Researcher: The target is an ASCH domain-containing protein, possibly just one domain of it, and the binder is a nanobody, numbered sequentially along its chain.

Target sequence: MKYKVGDVVLVETFAGPKVHVRLKKRILKPKNGWGADGWDAQLIYKKEVDTLRKNGVPYKKDTKPVVFVFDWHIIKRKR

Starting nanobody: QVQLQESGGGLVQPGGSLRLSCAASGRDFSDYDMGWFRQAPGKGREFVASISSSGSDTDYTDSVKGRFTISRDNAKNTMYLQMNNLKPEDTATYYCARYLTYNGKFVLNSKIHWGQGTQVTVSS

Modelled complex:
Amino acid sequence: MKYKVGDVVLVETFAGPKVHVRLKKRILKPKNGWGADGWDAQLIYKKEVDTLRKNGVPYKKDTKPVVFVFDWHIIKRKR
Amino acid sequence: QVQLQESGGGLVQPGGSLRLSCAASGRDFSDYDMGWFRQAPGKGREFVASISSSGSDTDYTDSVKGRFTISRDNAKNTMYLQMNNLKPEDTATYYCARYLTYNGKFVLNSKIHWGQGTQVTVSS
């Protein structure tokens, strides 16, 4: 497994800046359902959260929003 | 290709009410979370409210809680925003949006689809 819970990774966003998330929970594709392998992941840098919110990302008013990232959107581990 | 069209905006006095609608074309309306955003002149677009695909989970920005109610009718491919006790600060262009979510979380590298907007003006 290339990544694990707690890793901070750089991920792509749609038409926006690349941002850092902490991987929180591994989500595997269901056998008979839509989806693909990915992660529940938490945005950790306030500047990046603020930029994405300004671009219309629909967070709840959480200081550390949780999003979903597909495996293929992960660029690299930071730590 | 999905198209989103807002309606129901207008000019209203403070304390008044408006109901916005967002009609979606295309298939699979019931598969997507949706929301309302607003943008005042010279400012960025800000989150107002969101509703899950089933309609069971809603969220609101603090300044509209208790005054605005988001809802959806999946049989009519339409989302609504009931806006009560309107204030001048609510003046903005209101946009509906459609999101991809997975297990209730926004898919970070997914495109948000936007409507064209409807103007809400609250002035005495």
């Amino acid at each position: 497994m290339k990544y694990k819970v707690g890793d901070v990774v750089l991920v792509e966003t749609f038409a926006g800046p690349k941002v850092h998330v902490r991987l929180k929970k591994r989500i595997l594709k269901p056998k008979n359902g839509w989806g693909a392998d990915g992660w529940d992941a938490q945005l950790i840098y306030k500047k990046e959260v603020d930029t994405l919110r300004k671009n219309g990302v629909p967070y709840k008013k959480d200081t550390k929003p949780v999003v979903f990232v597909f495996d293929w959107h992960i660029i690299k581990r930071k730590r | 290709q999905v198209q989103l069209q807002e309606s129901g905006g207008g000019l209203v006095q403070p304390g008044g009410s408006l109901r916005l609608s967002c009609a979606a074309s295309g298939r699979d309306f019931s598969d997507y979370d949706m929301g309302w955003f607003r943008q005042a002149p010279g400012k960025g677009r800000e989150f107002v409210a969101s509703i899950s695909s089933s309609g069971s989970d809603t969220d609101y920005t603090d300044s509209v809680k208790g005054r605005f109610t988001i809802s959806r009718d999946n049989a009519k491919n339409t989302m609504y925003l009931q806006m009560n006790n309107l204030k001048p600060e609510d003046t903005a262009t209101y946009y509906c949006a459609r999101y991809l979510t997975y297990n209730g979380k926004f898919v970070l590298n997914s495109k948000i689809h936007w409507g064209q907007g409807t103007q809400v003006t609250v002035s005495s």

Where does it sit?

Modeller: The structures and binding changes here are all computed, and none is confirmed by measurement. The binder's CDR3 loop lies along the target's V66–F70 strand, with the backbones of binder F106 and L108 hydrogen-bonding to target F68. Around that strand are the target's E12–F14 and G56–K60 loops, W34, D40 and H73.

Researcher: Call the best design so far the parent. Do the binder mutations V107I and N109K reduce affinity?

Modeller: No, predicted affinity increases. I107 keeps valine's contacts with target F68 and F70, offering those rings a larger hydrophobic group. K109 trades hydrogen bonds to target H73 and the F14 backbone for a salt bridge with target E12. That charge pairing plausibly helps, though the mutations aren't separated. Both carry forward.

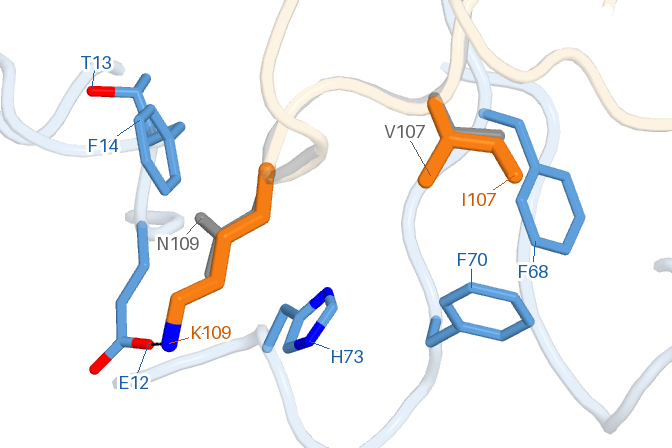
N109K and V107I near target E12, F68, F70 and H73, with old side chains gray, new ones orange and target residues blue. Only one of the repeated predictions is pictured each time, with dashes for its possible hydrogen bonds; the text counts only contacts that most of the models share.

Researcher: How does a candidate with Y102G, N103S, L108Y and K111R compare with the parent?

Modeller: It probably underperforms badly, and its position on the target is uncertain. Glycine removes a ring that touches target I27, W34, G35 and F68. Tyrosine may be too bulky where L108 nestles against target T13, V67 and V69. No single mutation can be blamed, and the parent stays.

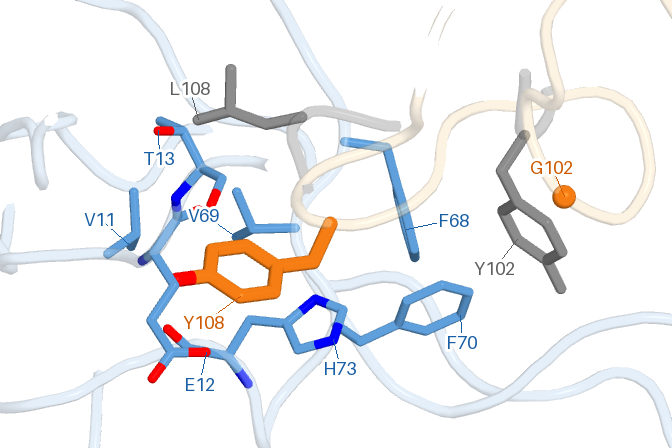
L108Y and Y102G laid onto the parent's pose, with target T13, F68 and V69.

Researcher: What is the effect of Y99H, N103R, F106I and I112L?

Modeller: Very unfavourable: predicted binding suffers, and no reliable arrangement emerges. Binder Y99 and F106 both rest against target P58, which I112 grazes. Aromatic rings suit proline's flat face, so reshaping these neighbours together may loosen that patch.

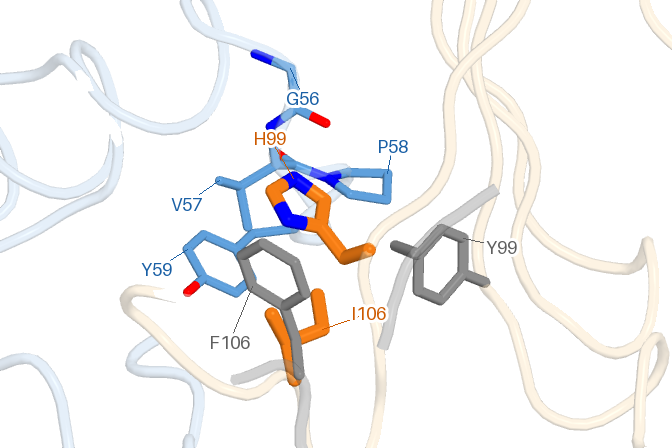
F106I and Y99H beside the target's G56–Y59 loop.

Researcher: Are K105N, L108R, K109R and K111F likely to strengthen binding?

Modeller: No, they probably weaken it greatly, leaving the docking uncertain. Asparagine cannot reproduce the salt bridge from binder K105 to target D40, and R108 brings a charge to the site beside target V67 and V69. Either could be costly.

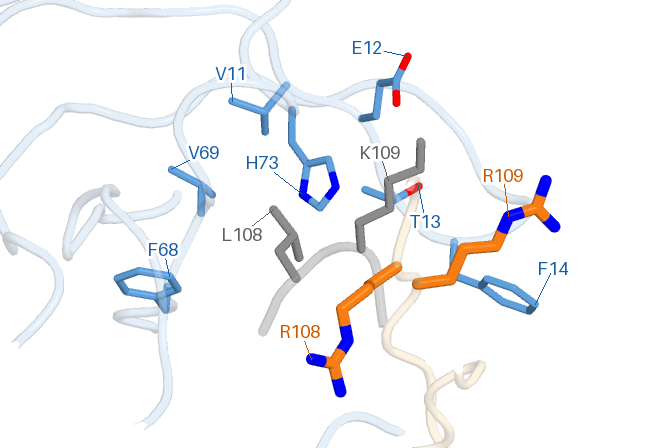
L108R and K109R laid onto the parent's pose, with target E12, T13, V69 and H73.

Researcher: Do F106V and S110T lower affinity?

Modeller: Yes, predicted affinity falls sharply. V106 still touches target P58 and bonds to the target F68 backbone, while T110, like serine, only brushes target F14. Elsewhere, binder F37, F47 and K105 lose contact with target V57, Y59 and F68 respectively. These small shifts don't clearly explain so large a drop. The parent stays.

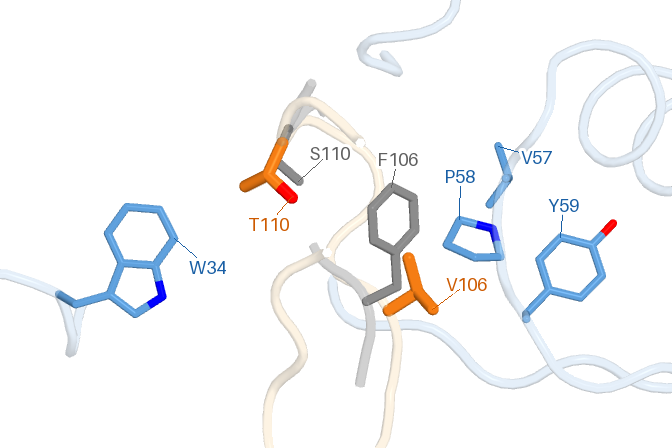
F106V and S110T with target W34, V57, P58 and Y59.

Researcher: How does Y102V with S110T compare?

Modeller: It probably matches the parent. V102 gives up tyrosine's contacts with target I27, W34 and G35, keeps F68 and picks up P30. T110 remains marginal. The large ring at 102 therefore looks dispensable, and S110T isn't invariably damaging. Neither mutation is kept from this candidate.

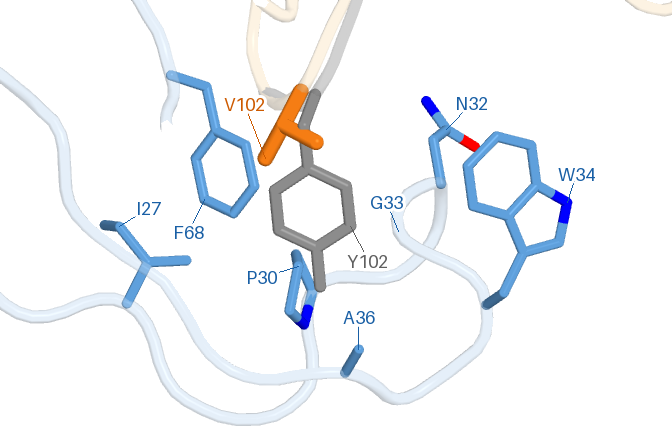
Y102V among target I27, P30, W34 and F68.

Researcher: What do D59I, Y99Q, K105P and L108A do?

Modeller: Predicted binding suffers severely, with no dependable placement. The binder loses the charges that pair its CDR2 residue D59 with target K60 and its K105 with target D40. It also loses the ring against target P58 and most of the leucine against target V67 and V69, so there are several plausible causes.

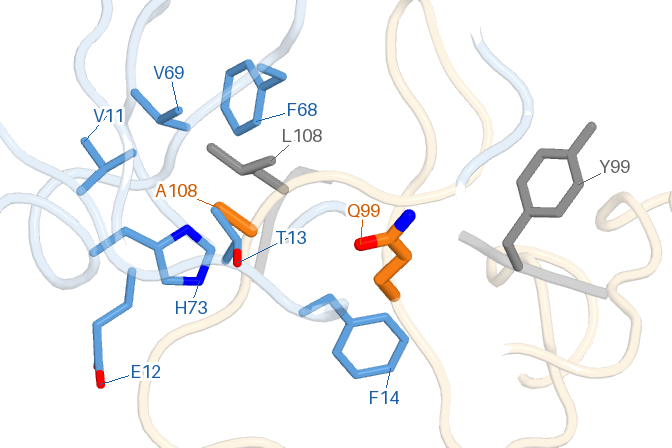
L108A and Y99Q, with target T13, F68 and V69.

Researcher: Are Y99I, K105I, F106V and I107W likely to tighten binding?

Modeller: No, they probably weaken it a great deal, and the complex is poorly defined. I105 is hydrophobic enough for target V66 and V67 but cannot pair with target D40. Tryptophan may crowd target F68 and F70, while the other mutations remove rings from beside target P58.

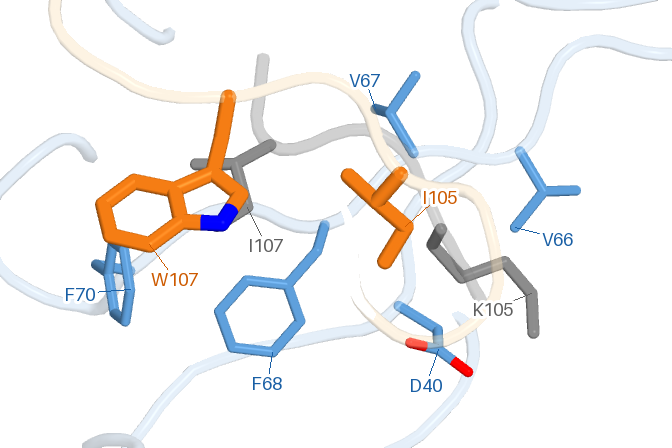
K105I and I107W laid onto the parent's pose, with target D40, V66, F68 and F70.

Researcher: Do K105M, F106W and K109R cost affinity?

Modeller: Yes, the predicted loss is large, and the binder has no clear position. Methionine resembles lysine's long chain but lacks the charge for target D40. W106 adds bulk by target P58, and R109 keeps its charge but changes shape near target E12. Their shares of the loss are unknown.

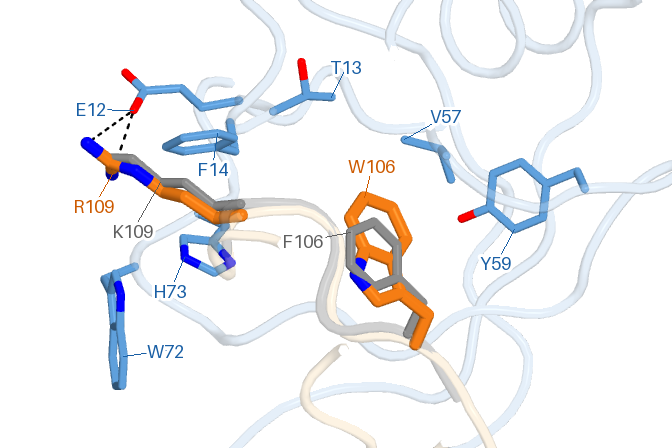
K109R and F106W with target E12, V57, Y59 and H73.

Researcher: How do Y102V, N103G and I112V fare against the parent?

Modeller: They probably outperform it. V102 meets target P30, N32 and F68, while G103 gives up a faint contact with target I27. V112 settles against target P58, which isoleucine only grazes, and binder framework W114 gains a hydrogen bond to the target G56 backbone. A closer fit at that loop may outweigh the contacts that binder F37 and F47 lose there. All three carry forward.

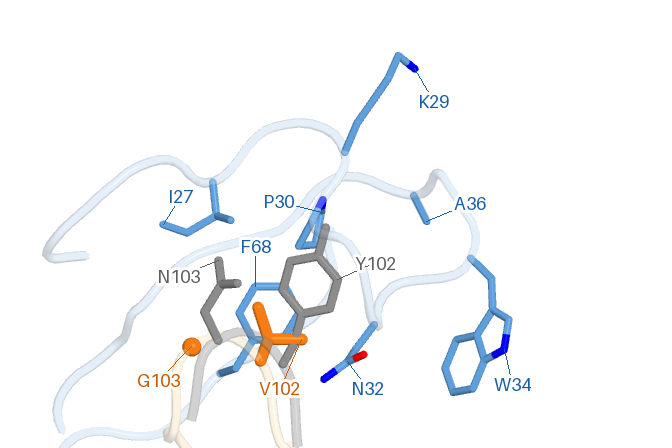
Y102V and N103G near target I27, P30, N32 and F68.

Researcher: What is the effect of Y99H and F106L?

Modeller: Strongly unfavourable in the prediction, with no trustworthy docking. Both positions touch target P58, and F106 also reaches target V57. Histidine is smaller and more polar than tyrosine, and leucine lacks phenylalanine's flat face. Either might disturb that patch, so the parent stays.

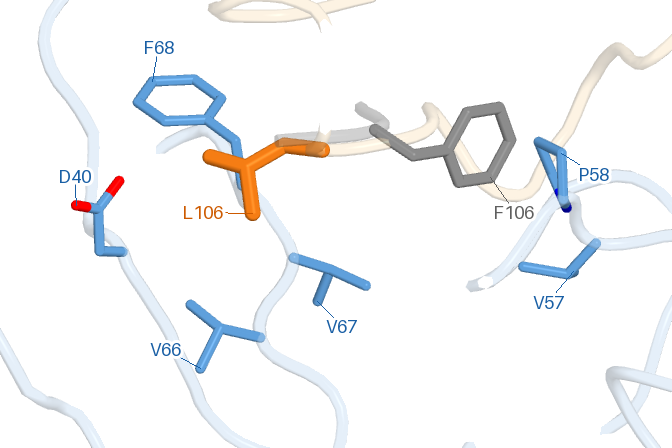
F106L laid onto the parent's pose, with target V57, P58, V67 and F68.

Researcher: Are S50A, V102S, F106I and L108I likely to strengthen binding?

Modeller: No, they probably weaken it markedly, and the binding mode is unresolved. Binder S50 is peripheral, near target K60. S102 puts a polar group by target P30 and F68. I108 stays hydrophobic but branches closer to the backbone, which may fit target V67 and V69 less well.

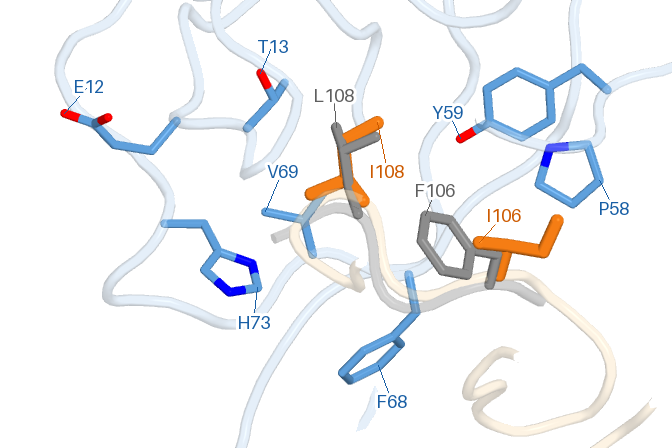
L108I and F106I with target T13, P58, F68 and V69.

Researcher: Do D59I and K105S reduce affinity?

Modeller: Yes, predicted affinity drops steeply, and the placement is doubtful. The salt bridges to target K60 and D40 both become impossible, and serine is too short to match lysine's reach along target V66–F68. At least one of these binder residues seems important.

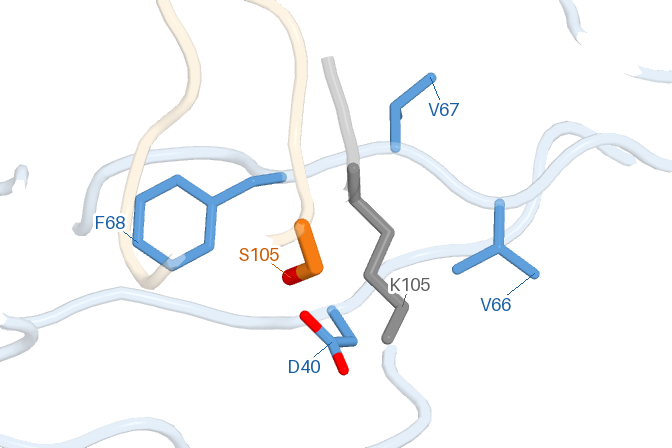
K105S laid onto the parent's pose, with target D40 and V66–F68.

Researcher: How do D31I, G103N, F106V and V112T compare with the parent?

Modeller: They probably outperform it. V106 exchanges contact with target V57 for V67, keeping P58 and the backbone bond to F68. Valine favours an extended backbone, which could suit this strand pairing, but F106V also appears in poor candidates, so context seems to matter. T112 stays against target P58, while binder I31, in CDR1, and the restored N103 make no lasting contact. The contacts don't pinpoint the gain. All four carry forward.

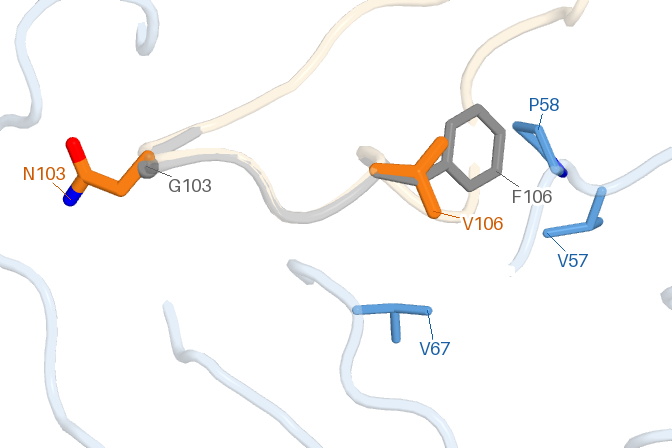
F106V and G103N, with target V57, P58 and V67.

Researcher: What do K105R, I107N and S110A do?

Modeller: Predicted binding suffers heavily. R105 retains the salt bridge to target D40, and A110 remains marginal. In the parent, I107 lies against target W34 and F70, whereas polar N107 only skims the aromatic patch. Binder L108 also loses target V69 and its backbone bond to target F68. I107N is the likeliest cause, though it isn't isolated. The parent stays.

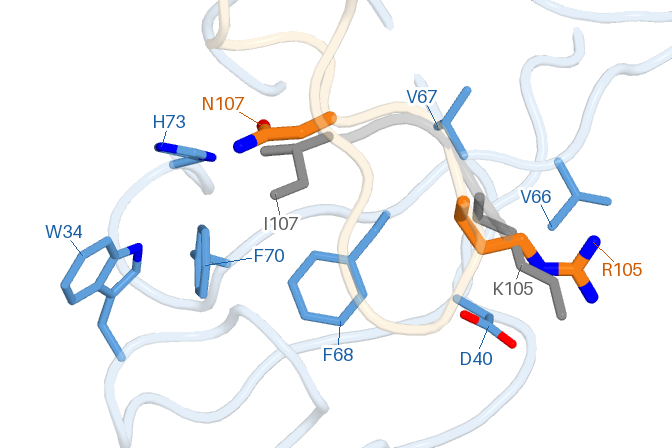
K105R and I107N with target W34, D40, F68 and F70.

Researcher: Are D59T, L108F and K111H likely to improve binding?

Modeller: No, they probably weaken it greatly, without a reliable bound position. T59 cannot form the salt bridge to target K60, F108 may overfill the space by target T13, V67 and V69, and H111 replaces the lysine lying against target F14.

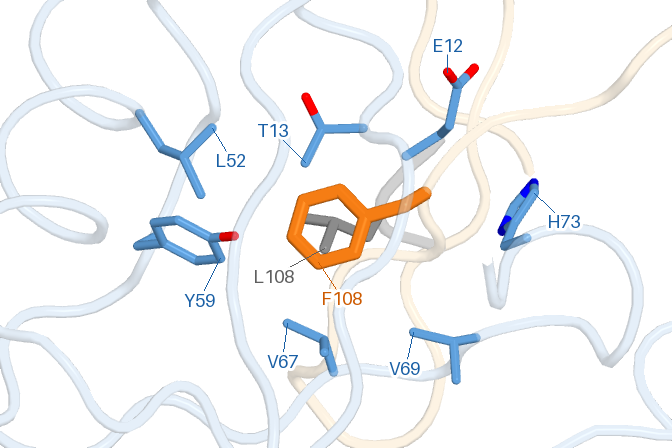
L108F among target T13, V67, V69 and H73.

Researcher: Which design is best overall?

Modeller: The one carrying D31I, Y102V, F106V, V107I, N109K and I112T relative to the start. It is predicted to bind far better, with a confidently modelled interface.

Final sequence: QVQLQESGGGLVQPGGSLRLSCAASGRDFSIYDMGWFRQAPGKGREFVASISSSGSDTDYTDSVKGRFTISRDNAKNTMYLQMNNLKPEDTATYYCARYLTVNGKVILKSKTHWGQGTQVTVSS

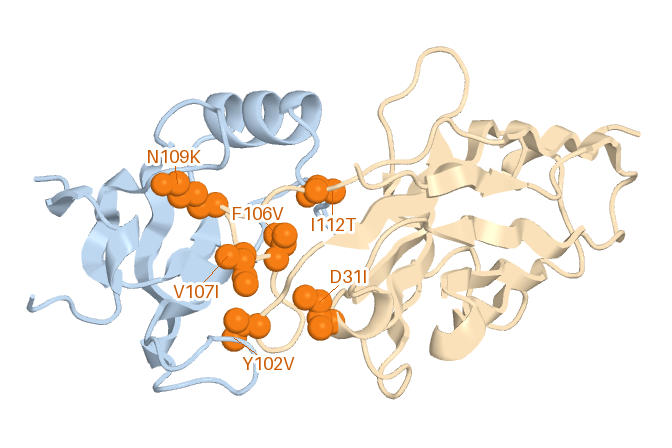
The final complex, with the target pale blue, the binder pale orange and side chains differing from the start as orange spheres.

Researcher: What does this target want from a binder?

Modeller: The predictions favour a CDR3 whose backbone pairs with target F68 through binder positions 106 and 108. They favour leucine at 108 against target V67 and V69, isoleucine at 107 against target W34 and F70, and compact valines at 102 and, in the right context, 106.

Around that core, they favour complementary charges: binder K105 with target D40, binder K109 with target E12, and binder D59 with target K60. Binder Y99, a small residue at 112 and framework W114 cover target P58.

They disfavour candidates that remove those charges, replace Y99 or L108, or put a polar or very bulky residue at 107. Since the mutations always come in groups, these preferences are inferences about combinations, with no single residue's contribution established.